The starting design was a 74-residue helical minibinder set against an acetyltransferase family protein from Carnobacterium. Nothing was measured in the lab; every structure and outcome here was computed.

Target: MGIEIRLNQVEDYVGLMEIENSVWNDENTPFVHVYENVIEYQLRYPVGSMLVAVDGKEVLGLVNFNNPSPLAAHSETWLLGIGVASQAQGRGVGQKLLEALKAKAREEGIHKLSLRVMGTNIGAQRFYLRNGFEIEGNLKEEFKIGDKYVDDIFMGIIL

Starting binder: DEKLSEKEAKVLLEAFDILPDSITQDQFLTPIEVLKAAGELSDSISTKAAIRLYKAHKQGKDAFEKELERLKKR

Backbone model:
Amino acid sequence: MGIEIRLNQVEDYVGLMEIENSVWNDENTPFVHVYENVIEYQLRYPVGSMLVAVDGKEVLGLVNFNNPSPLAAHSETWLLGIGVASQAQGRGVGQKLLEALKAKAREEGIHKLSLRVMGTNIGAQRFYLRNGFEIEGNLKEEFKIGDKYVDDIFMGIIL
Amino acid sequence: DEKLSEKEAKVLLEAFDILPDSITQDQFLTPIEVLKAAGELSDSISTKAAIRLYKAHKQGKDAFEKELERLKKR
């Protein structure tokens, strides 16, 4: 059974919400949000707004993307975020999602992919570096999370 | 036929409270499809019935409960 990458559909939302509620913590995001209503999630992430990795009916991972702001000058940049279910780790899901997003971005005339990653999230930083992203900035101690300060790291790739 | 359980009525009411006032009738269909796909609404509940409940919800509690009673009876 193979992993398929496609745009999200109405049947994906339970699985997508479960991933979103389970993958974020104090070490990889400055804000943990728990969705309890599938409509709240669907309104934030409309049908067709994400790429998802599926194996049959099981949702394994997601990548969301959007322009960083409504400015016309931002129209050729996408800000992205990737989430992969814990049981799907080690199967190349994040890699497949990112390659599909790069292809979609090129088809749609997007010049740059960008993202923010917390300084404590070493694994994600390594993943993006291996995939051609470069560190473009580091905002030192930008977040206070509990009793510690965490850097806000900006990464990007020119397509 | 179309029967709406008390559990399903709660689900619809919670969803209606989340939906923005600006949502169009066409945009309303997707939330209903998502709820059905999630197993929170029966596939037997028609989109027409759901739209009627939503319109009644916007009119107020009395209108909503009146329309809900119609769906419970048949």

The binder met the target mainly through its second helix. There V34 nestled among target V10, Y13, V38, I39 and Q42, while P31 and L35 lay against target I39 and A37 against target E11. Binder I18, in the first helix, reached target N37, and L19, in the following loop, rested on target L43.

## Candidate 1: A15V + L71R

The A15V + L71R variant showed improved predicted binding. In the first helix, alanine 15 had only grazed target I39, whereas valine sat against it, and binder I18 traded target N37 for I39 and L43. Position 71, in the fourth helix, made no lasting contact either way. Fuller hydrophobic cover of target I39 is the likelier explanation, though the mutations were not separated. Both were carried forward.

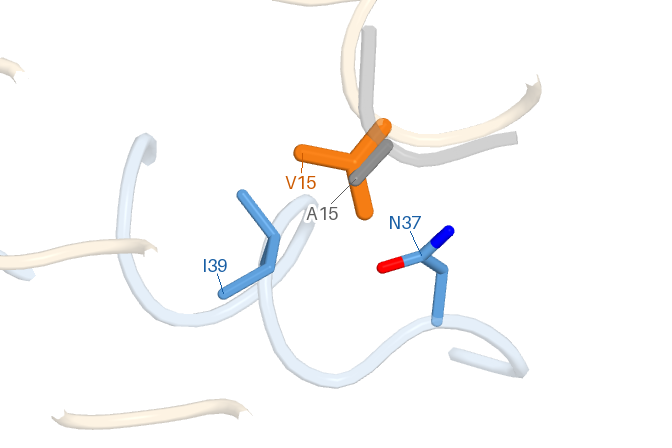
A15V beside target N37 and I39, with the old side chain gray, the new one orange and target residues blue. The close-ups each come from a single predicted structure, whose polar contacts are dashed; the text counts only contacts that most of the models share.

## Candidate 2: I18Y + L19M + E33W

Relative to the best design so far, I18Y + L19M + E33W made the modelled interaction far weaker. Binder I18 had lain across target I39, E40 and L43, L19 against target L43, and E33, in the second helix, just within reach of target V10. The variant had no reliable placement, so crowding by the two new aromatic rings is only a guess.

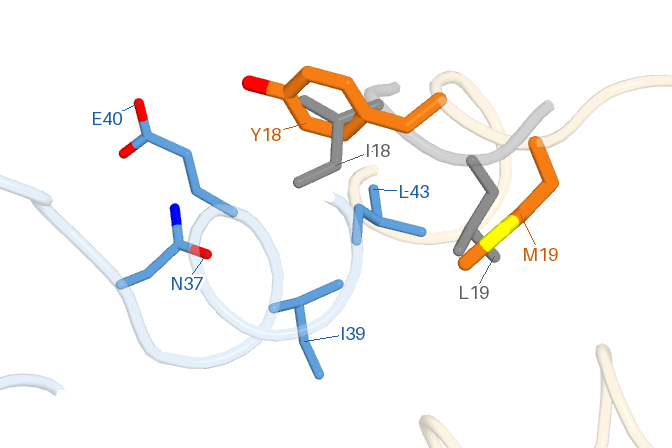
I18Y and L19M with target N37, I39, E40 and L43.

## Candidate 3: I18L + L19M + E33D

With I18L + L19M + E33D, the binder was predicted to hold the target more loosely. Leucine 18 met target N37 and E40 but left I39 and L43, and methionine 19 also let go of target L43. Aspartate 33 settled on target V10 and binder T30 on target V47, apparently too little to repay the lost hydrophobic packing.

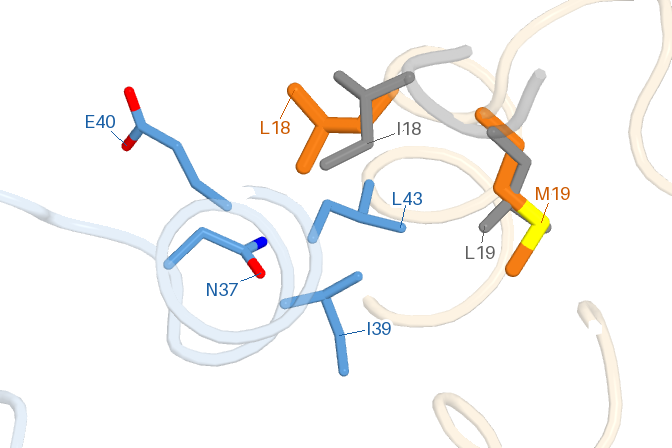
I18L and L19M with target N37, I39, E40 and L43.

## Candidate 4: E14D + E33I

E14D + E33I seemed to leave predicted affinity intact. Position 14, in the first helix, went from no stable contact to brushing target N37, and isoleucine 33 lay more fully on target V10 than glutamate had. That sensible hydrophobic pairing brought no net benefit, and neither mutation was kept.

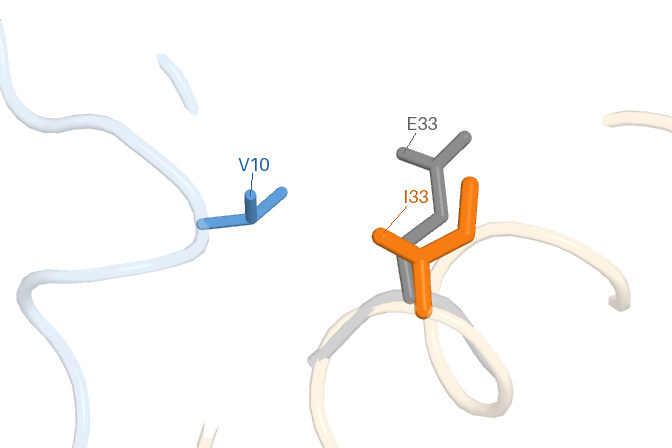
E33I beside target V10.

## Candidate 5: V15M + L19W + L35R

The computed affinity of V15M + L19W + L35R came out far behind the best design so far. Binder V15 and L35 had both covered target I39, and L19 target L43; the variant could not be placed with confidence. All three side chains grew, and arginine brought charge to a greasy spot, so several causes are plausible.

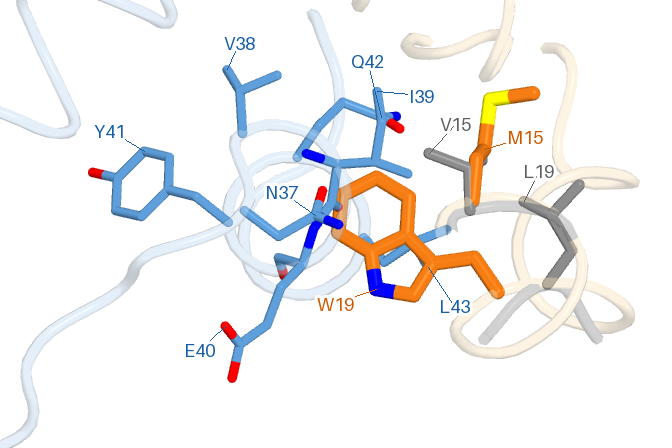
L19W and V15M, laid onto the earlier design's pose, with target N37, V38, I39, E40, Y41, Q42 and L43.

## Candidate 6: L19M + T30D

The L19M + T30D variant showed reduced predicted binding. Methionine again failed to hold target L43 as leucine had. In the second helix, threonine 30 had rested on target Q42, whereas aspartate lay against target V47, a poor partner for a carboxylate. Either change could have outweighed the closer contact binder E33 made with target V10.

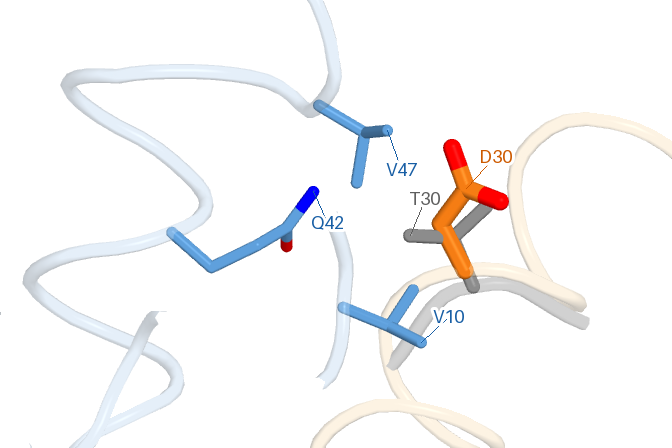
T30D with target V10, Q42 and V47.

## Candidate 7: I18T + T30Y + P31L

Against the best design so far, I18T + T30Y + P31L made the predicted interaction much weaker. No dependable pose remained. Threonine offered less hydrophobic surface where binder I18 had covered target I39 and L43, while positions 30 and 31, previously against target Q42 and I39 respectively, both became bulkier. The blame cannot be divided.

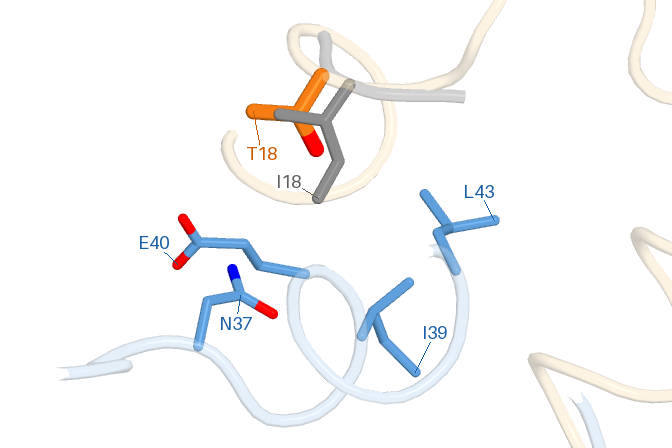
I18T, laid onto the earlier design's pose, with target N37, I39, E40 and L43.

## Candidate 8: I18Y + L19I + T30L

Carrying I18Y + L19I + T30L, the binder was expected to bind far more loosely. These positions had covered target I39, E40, Q42 and L43, and the variant's placement was too uncertain to read new contacts. Simply keeping the side chains largely hydrophobic did not suffice, which suggests that shape mattered too.

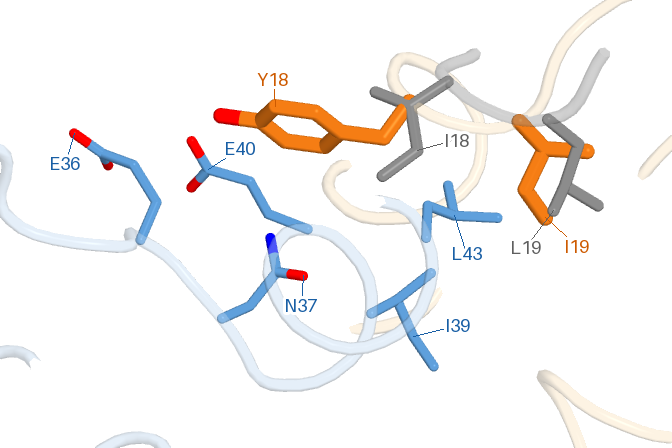
I18Y and L19I with target E36, N37, I39, E40 and L43.

## Candidate 9: E14V + A38T

E14V + A38T seemed to diminish predicted affinity sharply. Valine 14 just reached target N37. In the second helix, threonine 38 pressed on target V14 and V38, which alanine had only skimmed, while binder I18 and L19 both lost target L43. The larger residue may have propped the binder away from the other side of the site.

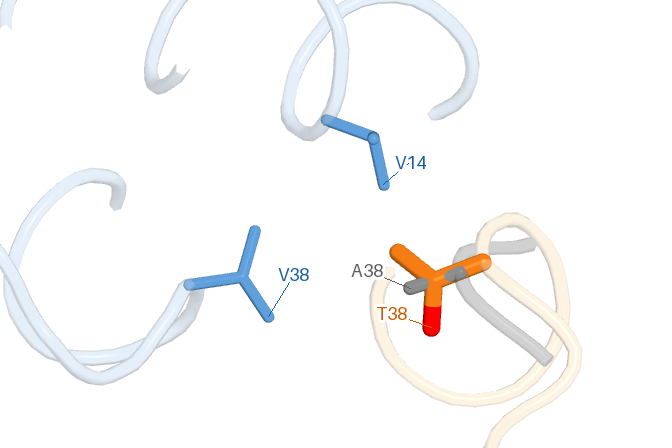
A38T with target V14 and V38.

## Candidate 10: L19M + A38L

In predicted affinity, L19M + A38L fell far behind the best design so far. No credible pose emerged to replace the contacts of binder L19 with target L43 and A38 with target V14 and V38. Earlier L19M variants had sometimes kept a pose, so this fits, without proving, a shortage of room at position 38.

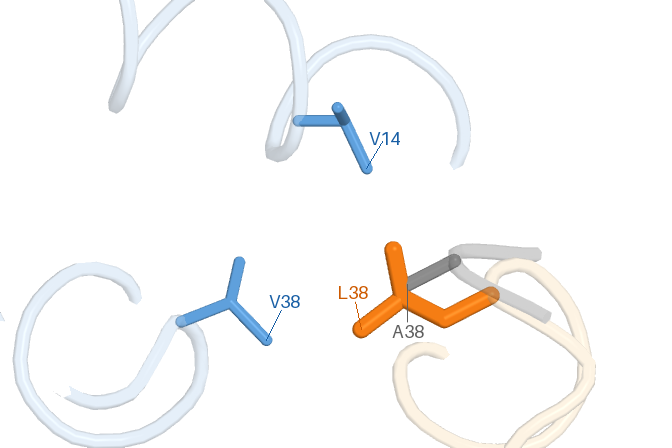
A38L with target V14 and V38.

## Candidate 11: P20D + V34M

The P20D + V34M variant showed greatly reduced binding in the prediction. Binder P20, in the loop, had leaned on target L43, and V34 had fitted among target V10, Y13, V38 and I39. The variant found no convincing position. Methionine may have overfilled that hollow, or aspartate may have spoiled the loop's nonpolar contact.

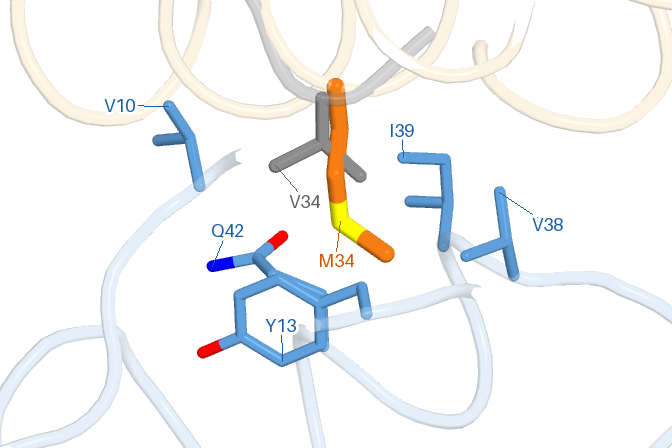
V34M, laid onto the earlier design's pose, with target V10, Y13, V38, I39 and Q42.

## Candidate 12: I18V + P31A + L35Q

Compared with the best design so far, I18V + P31A + L35Q weakened the modelled interaction. Valine 18 kept target I39 but fell short of E40 and L43. Alanine 31 only brushed target I39 and Q42, and glutamine 35 stayed on I39 with a more polar side chain. Binder T30 gained target V47 and V34 gained target Q42, but the thinner hydrophobic cover probably counted for more.

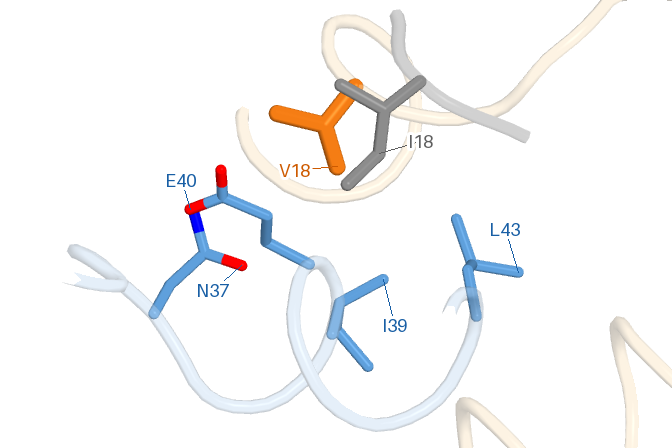
I18V with target N37, I39, E40 and L43.

## Candidate 13: P31L + L35I

With P31L + L35I, the binder was predicted to bind much more loosely. Both positions had rested on target I39, one helical turn apart, and the variant had no trustworthy pose. Since both replacements were hydrophobic, the trouble was presumably steric, from extra length at 31 or altered branching at 35.

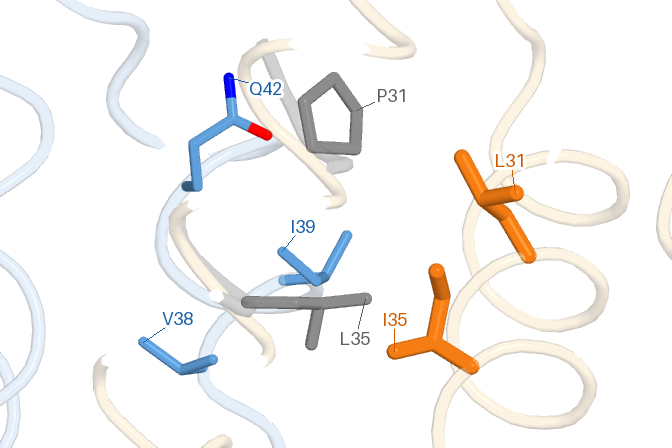
P31L and L35I, laid onto the earlier design's pose, with target V38, I39 and Q42.

## Candidate 14: I18G + L35A

I18G + L35A appeared to cut computed affinity severely. Two side chains that had covered target I39 were largely stripped away, one of which had also reached target E40 and L43, and the binder no longer docked reliably. Lost hydrophobic burial is the natural reading, though glycine may also have loosened the first helix.

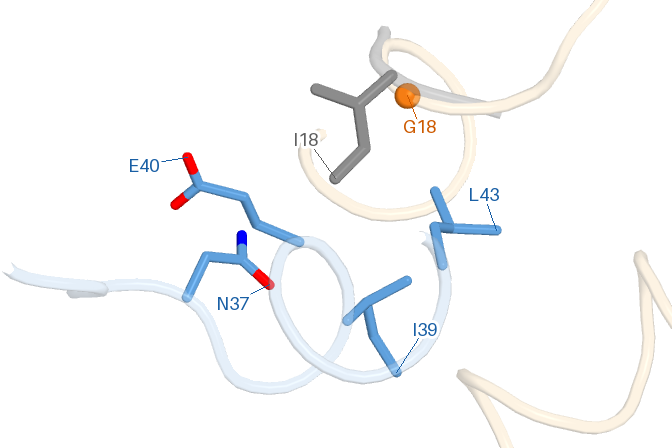
I18G, laid onto the earlier design's pose, with target N37, I39, E40 and L43.

## Candidate 15: V15K + L35K + A37V

The expected affinity of V15K + L35K + A37V came out well behind the best design so far, by a large margin. Two lysines replaced hydrophobic partners of target I39, and valine added bulk where binder A37 had met target E11. No firm pose resulted. Burying charge against an isoleucine would be costly, although A37V may have contributed.

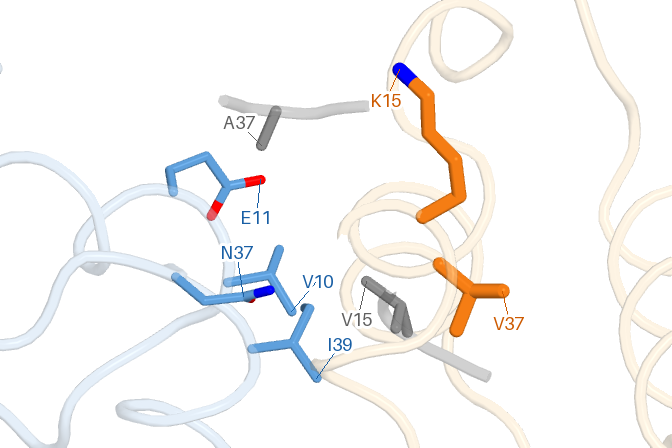
V15K and A37V, laid onto the earlier design's pose, with target V10, E11, N37 and I39.

## Candidate 16: A9I + Q27E + E40L

The A9I + Q27E + E40L variant showed improved predicted binding. Positions 9 and 27, in the first and second helices, had no persistent target contact before or after. Leucine 40, in a binder loop, newly grazed target V38, a more natural neighbour for it than for glutamate. Meanwhile binder I18 gained target N37 but lost I39 and L43, so the contacts do not really explain the gain. All three mutations were carried forward.

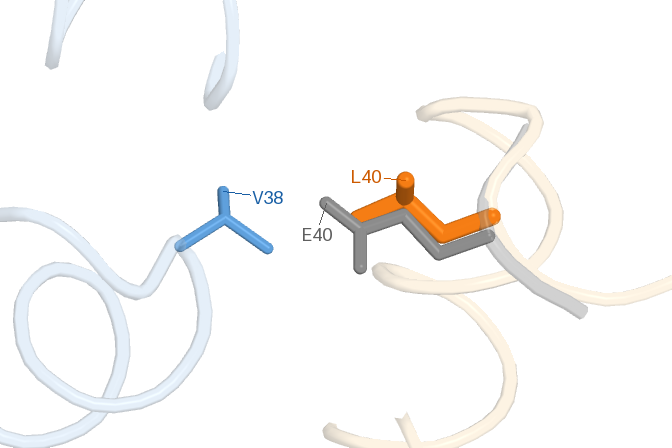
Binder E40L beside target V38.

## Candidate 17: V15F + L35G

Relative to the new best design so far, V15F + L35G made the computed interaction far weaker. Phenylalanine 15 kept target I39 and added N37, but glycine 35 scarcely reached target I39, and binder A37 came away from target E11. The ring evidently could not make up for the missing leucine, and glycine may have destabilised the second helix.

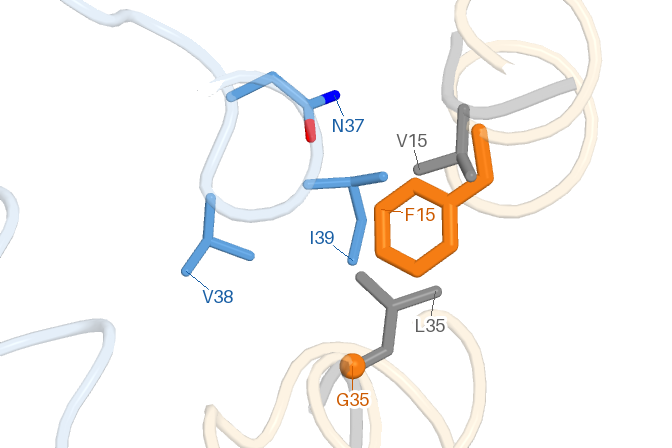
V15F and L35G with target N37, V38 and I39.

## Candidate 18: D21P + P31V

With D21P + P31V, the binder was predicted to hold the target more tightly. Valine 31 lay against target I39, as proline had, and loop position 21 stayed clear of stable contact. Binder P20 picked up target L43, and V34 added target Q42. Proline may have stiffened the loop, while valine perhaps fitted at 31 where leucine was too long and alanine too short; neither mutation was tested alone. Both were kept.

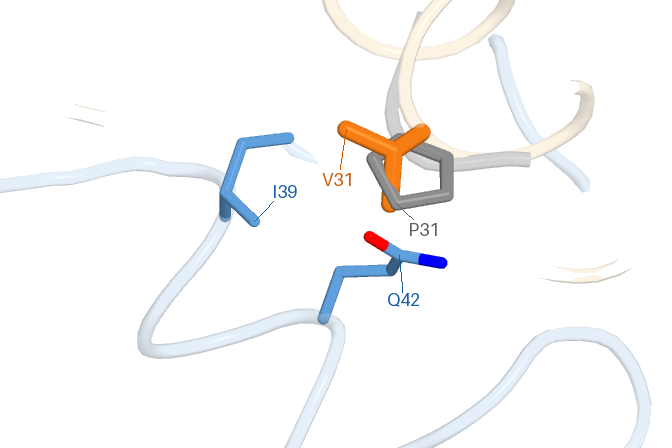
P31V with target I39 and Q42.

## The final design

Candidate 18 was the best overall, with a confidently modelled interface and far better predicted binding than the start. It carried A9I + A15V + D21P + Q27E + P31V + E40L + L71R.

Final binder: DEKLSEKEIKVLLEVFDILPPSITQDEFLTVIEVLKAAGLLSDSISTKAAIRLYKAHKQGKDAFEKELERRKKR

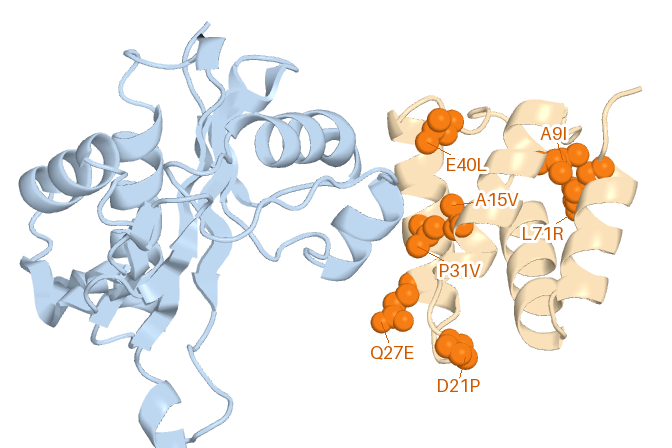
The final complex, with the target pale blue, the binder pale orange and side chains that differ from the start as orange spheres.

## What this target wants

The predictions favor close hydrophobic packing around target I39, supplied in the final design by binder V15, I18, V31, V34 and L35. Valine at 34 made the broadest contact, spanning target V10, Y13, V38, I39 and Q42. Around this core, binder I18 also met target N37 and E40, P20 rested on target L43, and the small A37 sat against target E11.

They favor compact, branched side chains at binder positions 15, 31 and 34, isoleucine at 18, leucine at 19 and 35, and alanine at 38. Every variant that replaced I18, L19 or L35 fared worse, although mutations always came in groups, so individual preferences remain inferences. The things to avoid appear to be charge or polarity against target I39, cutting its partners down to glycine or alanine, and extra bulk at binder positions 34 and 38. Added contacts at the rim did not reliably help, especially when the hydrophobic core lost ground.